An arginine juts from a target helix beside a patch of leucine, valine and glycine, placing a positive charge right next to a greasy surface. It belongs to an anti-sigma factor antagonist from Thermoleophilia, and the design set against it was a helical minibinder of 69 residues. All structures and all gains or losses in binding described here were computed, and none was checked by experiment.

Target sequence: MRRLRRRRGSLGSVTILEFETREQADRACVALRGELDLSTAEKVERELHRIEKTGTKLVVLDLSALTFLDSTGLRLIVGADQRARRSDRRLAVVRGPATIQRVFTITKLDERLEMVDSAGQV

Starting binder: MKEFLKKLAEDIAFLLKQNKEYYIEDLKSGKGTKEELKKLYIRRAKNQVEFLTELAIEKYEEKERRKNQ

Computed backbone of the complex, before any changes:
Amino acid sequence: MRRLRRRRGSLGSVTILEFETREQADRACVALRGELDLSTAEKVERELHRIEKTGTKLVVLDLSALTFLDSTGLRLIVGADQRARRSDRRLAVVRGPATIQRVFTITKLDERLEMVDSAGQV
Amino acid sequence: MKEFLKKLAEDIAFLLKQNKEYYIEDLKSGKGTKEELKKLYIRRAKNQVEFLTELAIEKYEEKERRKNQ
């Protein structure tokens, strides 16, 4: 079994957000890991715009591995939902950990967004 | 700090603008009287501004602590 090699976070730059996109038929799932904030939101927003141009009817934004979310991340998510509604498309958000969900419940944006427990539910 | 606050203000302004759309939707759907919905959305906006500002300040202070380690 090959040993996993990882760089320690203290030796250079540390990536604070990673994402993976899986595209199928009429859906795309963007899974986020790490922190979605001012410094990381632009690259996620570019990926969402790219997906939207493909004509995909359902975008699933998976927050289950997210560790931080602020006003910039909320703006990105709400903006994506707004664009989908305007184009007769659907955005579904997979719930994050409790700390992430607190951001949605305090702002009451969980009342407006389609939130699910897993990508399989949609 | 100055750029951080500017971005925070822009994000909040966007979300408040979206709250106006939600208010209009709720009014059209009969979710409450105009007076009830105005009170609700004013309170919601206040809570959003307060919470998101606190969250942003905590993150900024955390970043400053890491720079000084």

In the starting model, the binder's first helix brought Asp11 to that arginine, target Arg75, and laid Phe14 alongside it. Its second helix reached from target Glu111, past Thr107 and Val103, to Phe68. Each mutant was made from the best design so far, called the reference, and compared with it.

## Asn47→Glu

The first change, Asn47→Glu, was predicted to be severely damaging. Asn47, on the binder's second helix, had no lasting contact with the target, yet the mutant could not be placed reliably. No lost contact explains the result.

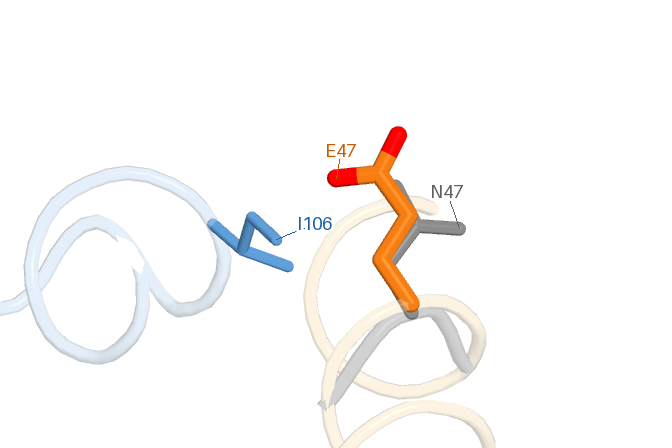
Asn47→Glu overlaid on the reference pose near target Ile106, with the old side chain in gray, the new one in orange and the target's residues in blue. The close-ups each come from a single predicted structure, whose polar contacts are dashed; the text goes by what most predictions agree on, which may be fewer bonds.

## Arg44→Tyr

Arg44→Tyr, also on the second helix, was predicted to be highly damaging. The arginine had rested against target Lys108 and formed a salt bridge with target Glu111. Tyrosine cannot supply that positive charge, which may be why no convincing complex emerged.

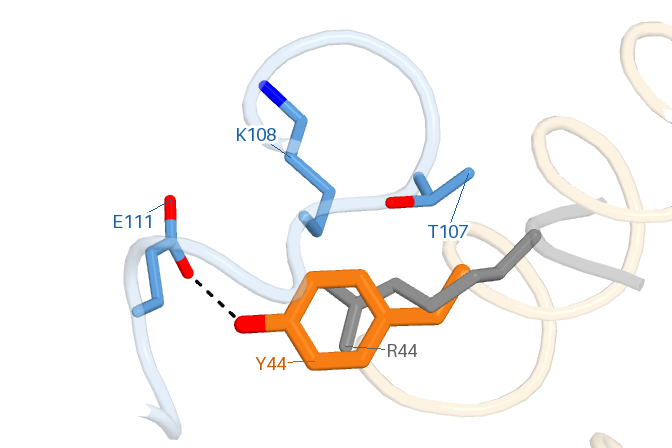
Arg44→Tyr with target Thr107, Lys108 and Glu111.

## Ile12→Leu and Tyr22→Asp

Together, Ile12→Leu and Tyr22→Asp on the first helix were predicted to be advantageous. Binder position 12 made no consistent target contact with either side chain. Tyr22 had leaned on target Arg112 and shared a backbone hydrogen bond with it, whereas Asp22 formed a salt bridge to that arginine.

The neighbours adjusted too. Binder Gln18 now touched and hydrogen-bonded to Arg112, and Phe14 reached target Gln82. Binder Glu25 and Asp26 gave up their salt bridges to Arg112, and Leu15 lost touch with target Leu74. A better arrangement around Arg112 is a plausible explanation, but neither change was isolated. Both were carried forward in the new reference.

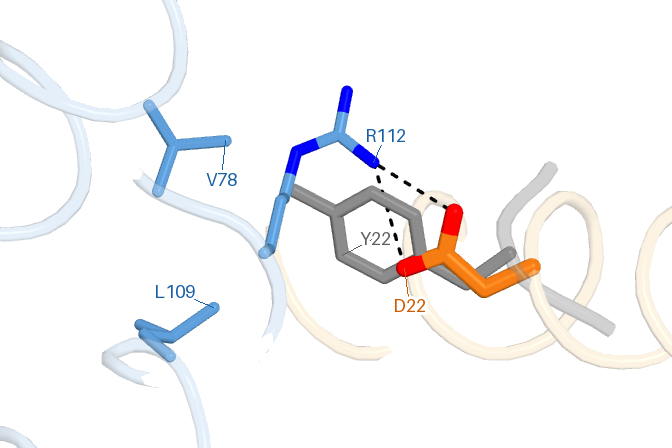
Tyr22→Asp with target Val78, Leu109 and Arg112.

## Leu8→Tyr and Phe51→Leu

The pairing of Leu8→Tyr with Phe51→Leu was predicted to be severely damaging. Leu8, on the first helix, had only grazed target Ser71, while Phe51, on the second, had covered target Val103 and Ile106. The mutant had no dependable binding position. A bulky tyrosine may have crowded its surroundings, or the smaller leucine may have left the hydrophobic patch underfilled.

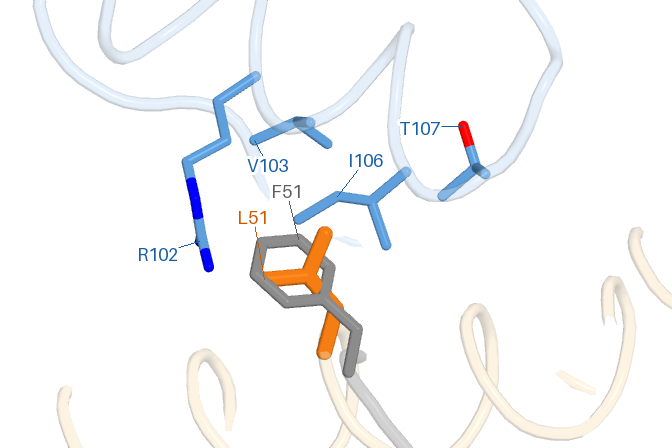
Phe51→Leu with target Arg102, Val103, Ile106 and Thr107.

## Leu55→Asn

On the second helix, Leu55→Asn was predicted to be very damaging. The leucine had lain against target Asp70, in a loop, and without it the binder's placement became uncertain. Asparagine is similar in size but polar, suggesting that this spot needs a nonpolar surface.

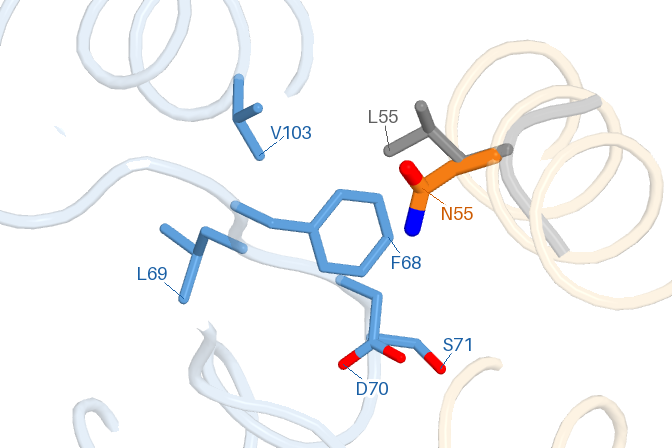
Leu55→Asn overlaid on the reference pose, with target Phe68, Leu69, Asp70, Ser71 and Val103.

## Leu12→Ile and Gln48→Glu

The reversion Leu12→Ile, combined with Gln48→Glu, was predicted to be strongly damaging. Binder Leu12 had no regular target partner, but Gln48, on the second helix, had nestled against target Thr107 and hydrogen-bonded to its backbone. No clear pose remained. Glutamate keeps glutamine's shape while replacing its hydrogen-bond donor with a negative charge, a likely problem, although the reversion may have contributed.

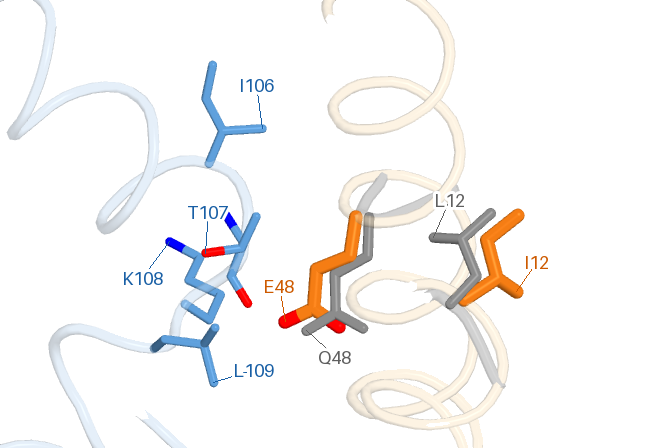
Gln48→Glu and Leu12→Ile overlaid on the reference pose, with target Ile106, Thr107, Lys108 and Leu109.

## Glu21→Lys

A charge reversal on the first helix, Glu21→Lys, was predicted to be damaging. Neither side chain held a steady contact with the target, but the mutant sat in a different pose. The local contacts do not say why.

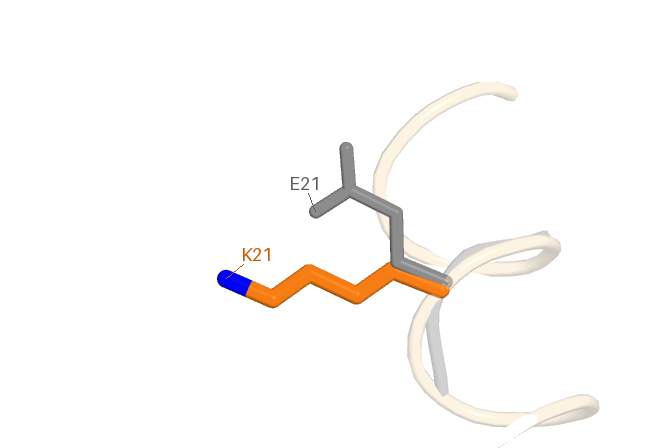
Glu21→Lys, with the reference binder overlaid on the mutant's pose and no target residue close enough to draw.

## Glu3→Tyr

Near the start of the first helix, Glu3→Tyr was predicted to be severely damaging. The glutamate had touched target Leu38, and so did the tyrosine. An aromatic ring might seem the more natural partner for leucine, and the contacts leave this large setback unexplained.

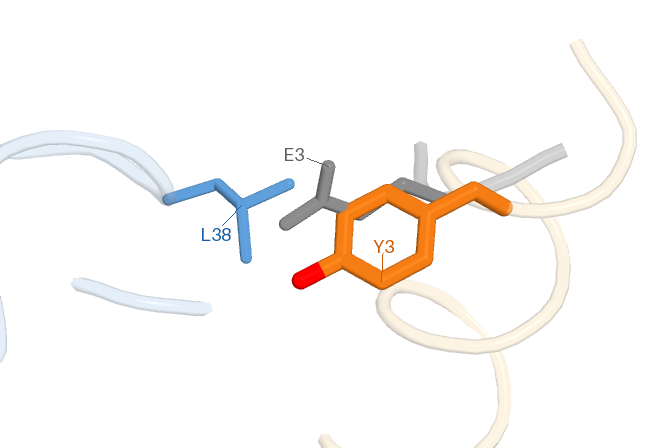
Glu3→Tyr beside target Leu38.

## Phe14→Asp

Phe14→Asp was predicted to be highly damaging. This first-helix ring had spread across target Arg75, Val78 and Gln82, and the mutant could not be positioned with confidence. Although aspartate could in principle pair with the arginine, it probably could not replace a broad nonpolar face lying along the target helix.

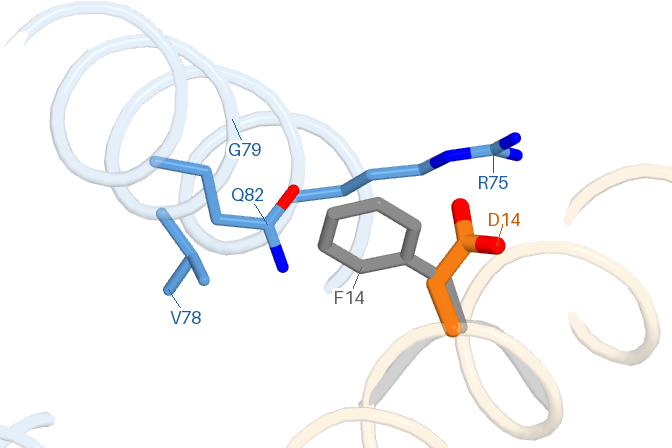
Phe14→Asp overlaid on the reference pose, with target Arg75, Val78, Gly79 and Gln82.

## Asp11→Glu

Lengthening a first-helix acid with Asp11→Glu was predicted to be severely damaging. Asp11 had fitted against target Ser71, Thr72 and Arg75, with hydrogen bonds to the serine, the threonine and the threonine's backbone, plus a salt bridge to the arginine. Glutamate kept the charge but gave no trustworthy complex. Its extra methylene probably pushed the carboxylate out of register with these closely spaced partners.

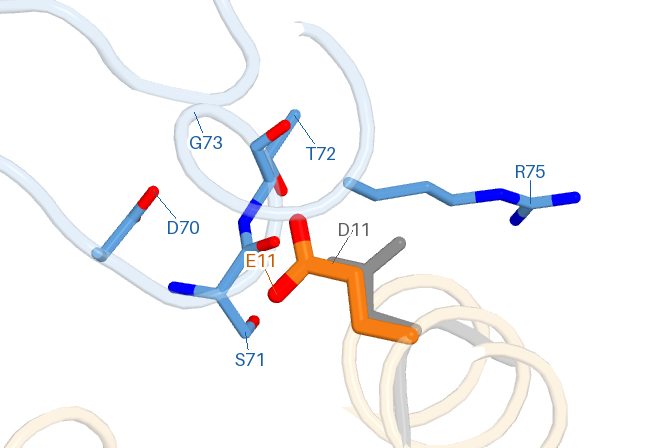
Asp11→Glu overlaid on the reference pose, with target residues including Ser71, Thr72 and Arg75.

## Gln48→Leu

The change Gln48→Leu was predicted to be damaging. Leucine still touched target Thr107 but could not hydrogen-bond to its backbone, and binder Leu52 lost its own contact with that threonine. Elsewhere, binder Leu15 regained target Leu74, and Asn47 settled against target Ile106. The added packing apparently did not make up for the losses at Thr107.

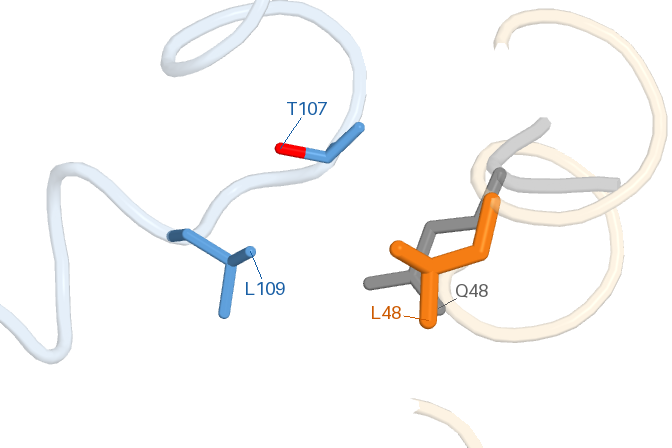
Gln48→Leu with target Thr107 and Leu109.

## Asn47→Glu in a new background

Tried on the reference carrying Leu12 and Asp22, Asn47→Glu was again predicted to be very damaging. Here the asparagine had just brushed target Ile106, and the mutant once more lacked a reliable pose. A charge may be unwelcome beside that hydrophobic residue, though so faint a contact is thin evidence.

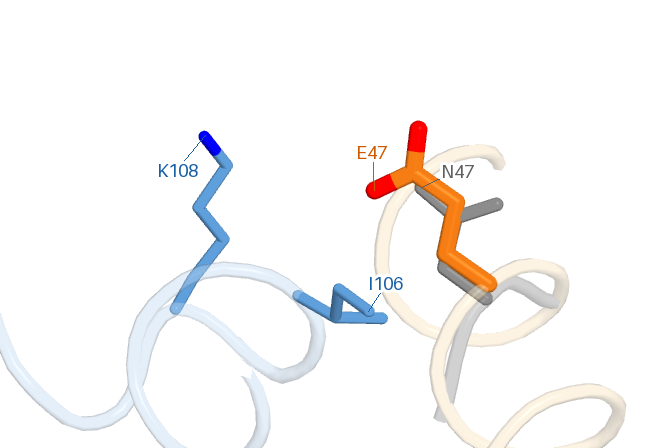
Asn47→Glu overlaid on the reference pose, with target Ile106 and Lys108.

## Lys7→Tyr

Lys7→Tyr, on the first helix, was predicted to be strongly damaging. The lysine had lain along target Leu38 and Thr72, close to the like charge of target Arg75. Tyrosine removed that possible repulsion, yet no credible complex resulted. Perhaps a rigid ring could not fit where a flexible chain had.

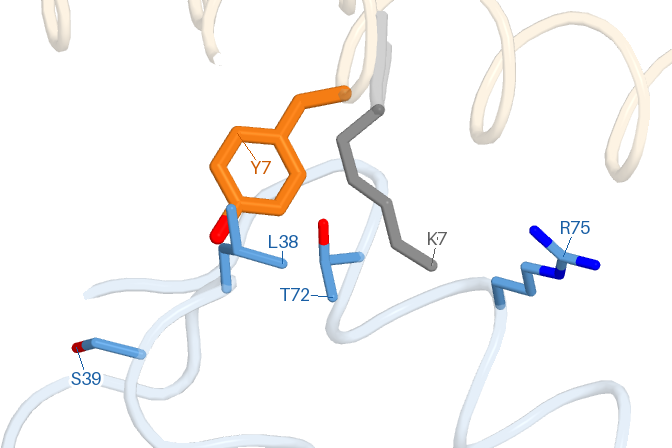
Lys7→Tyr overlaid on the reference pose, with target Leu38, Ser39, Thr72 and Arg75.

## Asp11→Glu and Gln18→Glu

Combining Asp11→Glu with Gln18→Glu was predicted to be severely damaging. On the first helix, Asp11 had engaged target Ser71, Thr72 and Arg75, while Gln18 had hydrogen-bonded to target Gln82 and Arg112. The mutant's position was unresolved. Because Asp11→Glu had fared so badly alone, this pair revealed little about position 18.

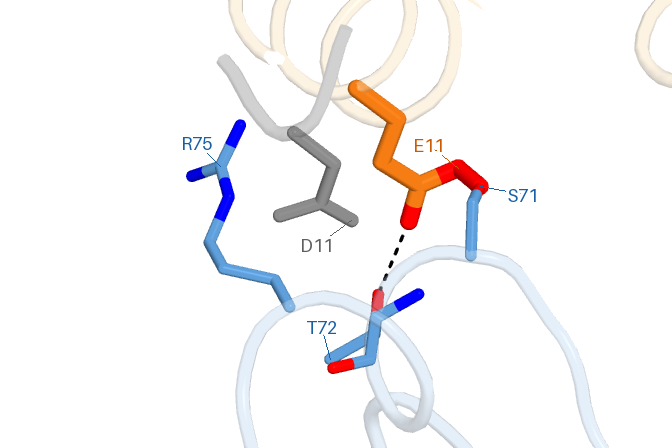
Asp11→Glu with target Ser71, Thr72 and Arg75.

## Asn47→Glu and Leu55→Asn

Made together, Asn47→Glu and Leu55→Asn were predicted to be highly damaging. The original second-helix residues had skimmed target Ile106 and rested on target Asp70, respectively, and the mutant found no well-defined pose. Each change had been harmful separately, and neither rescued the other.

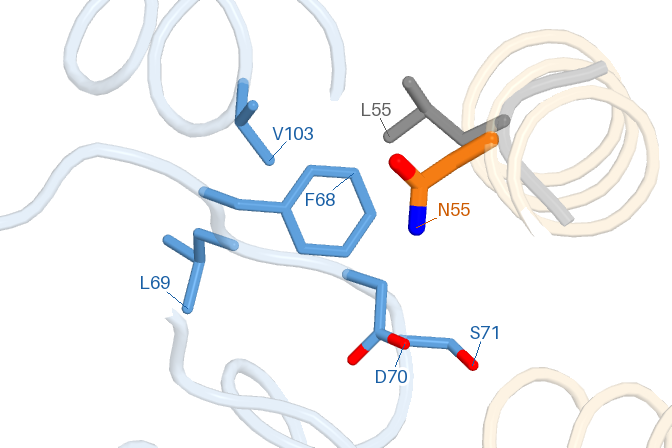
Leu55→Asn overlaid on the reference pose, with target Phe68 through Ser71 and Val103.

## Gln48→Ser

Shortening binder position 48 with Gln48→Ser was predicted to be very damaging. The binder could no longer be placed with any certainty. Serine can donate a hydrogen bond, but it is probably too short to reach the backbone of target Thr107 or fill the space beside it. Leucine, which kept the packing, had cost less, suggesting that glutamine supplied both useful bulk and a well-placed donor.

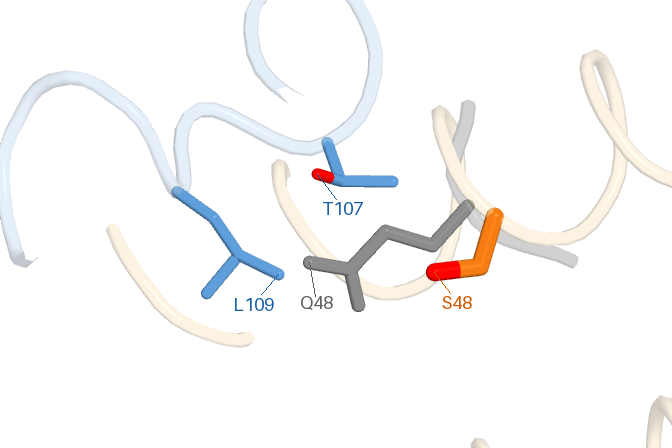
Gln48→Ser with target Thr107 and Leu109.

## Ala56→Gly

Ala56→Gly, on the second helix, was predicted to be advantageous. Neither residue had a persistent target contact, and binder Gln18 lost its hydrogen bond to target Arg112. Since glycine also tends to destabilize helices, neither contacts nor general chemistry readily account for the gain. This mutant became the reference.

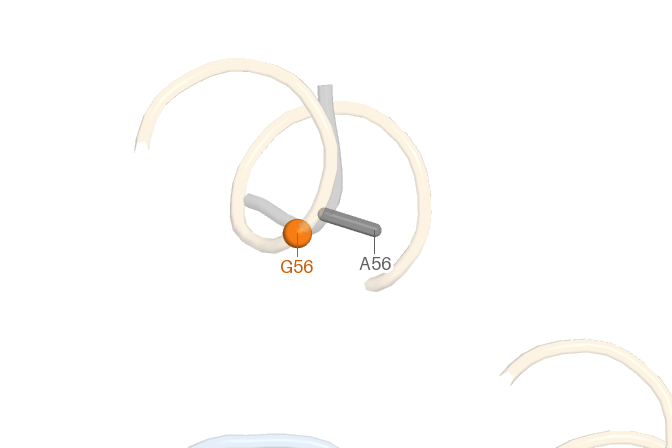
Ala56→Gly, with no target residue near enough to draw.

## Ile42→Glu

Adding a charge to the second helix with Ile42→Glu was predicted to be advantageous. Position 42 had no steady partner on the target before or after, but binder Gln18 recovered its hydrogen bond to target Arg112. Any benefit was presumably indirect, perhaps through a small shift in how the helices sat. The change was kept.

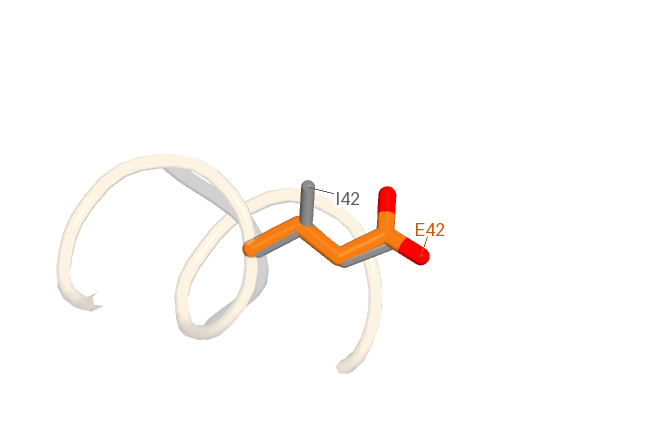
Ile42→Glu, with no target residue within drawing range.

## Phe14→Tyr and Gln48→Met

Phe14→Tyr together with Gln48→Met was predicted to be severely damaging. Tyrosine covered target Arg75, Val78 and Gly79, just as phenylalanine had in the reference. Methionine stayed against target Thr107 but lacked the backbone hydrogen bond. That loss fits the other results at position 48, although the tyrosine's added hydroxyl may share the blame.

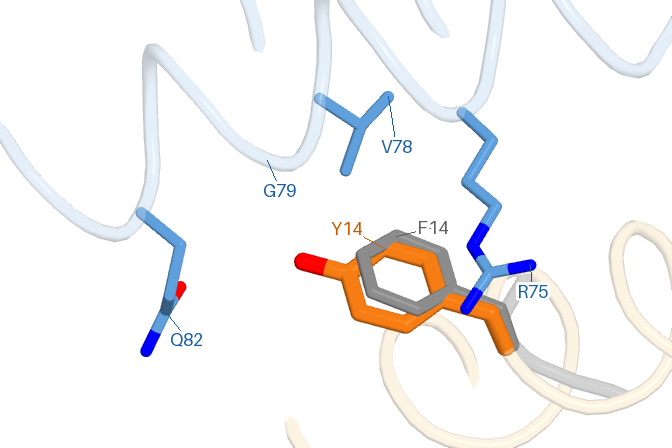
Phe14→Tyr with target Arg75, Val78, Gly79 and Gln82.

## The resulting design and its lessons

The best design was the reference established by Ile42→Glu, which also carried Ile12→Leu, Tyr22→Asp and Ala56→Gly. It was predicted to bind far better than the start, with a confidently modelled interface.

Final binder: MKEFLKKLAEDLAFLLKQNKEDYIEDLKSGKGTKEELKKLYERRAKNQVEFLTELGIEKYEEKERRKNQ

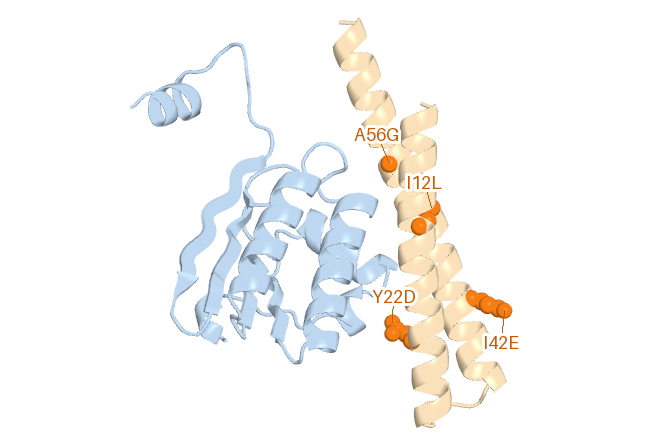
The whole final complex, with the target in pale blue, the binder in pale orange and the side chains that differ from the start as orange spheres.

On the binder's first helix, the predictions favored a short acid, Asp11, for target Ser71, Thr72 and Arg75, and an aromatic face, Phe14, over target Arg75, Val78 and Gly79. They preferred flexible Lys7 to a ring beside target Leu38. Binder Gln18 and Asp22 met target Arg112 with an amide and an acid, though Asp22 earned its place only in company with Leu12.

On the second helix, they favored positive Arg44 opposite target Glu111, the long neutral amide of Gln48 at the backbone of target Thr107, and nonpolar Leu55 against target Phe68 and Asp70. Binder Leu15, Phe51 and Leu52 supplied further hydrophobic contact, while Lys59 and Lys63 paired with target Glu35 and Asp37, although none of these was changed alone.

The predictions argued against lengthening binder Asp11, making Phe14 or Leu55 small and polar, removing the amide of Gln48, or placing glutamate at 47, tyrosine at 3 or lysine at 21. They favored keeping the closely fitted central contacts and left room for gains away from the interface, as with Glu42 and Gly56.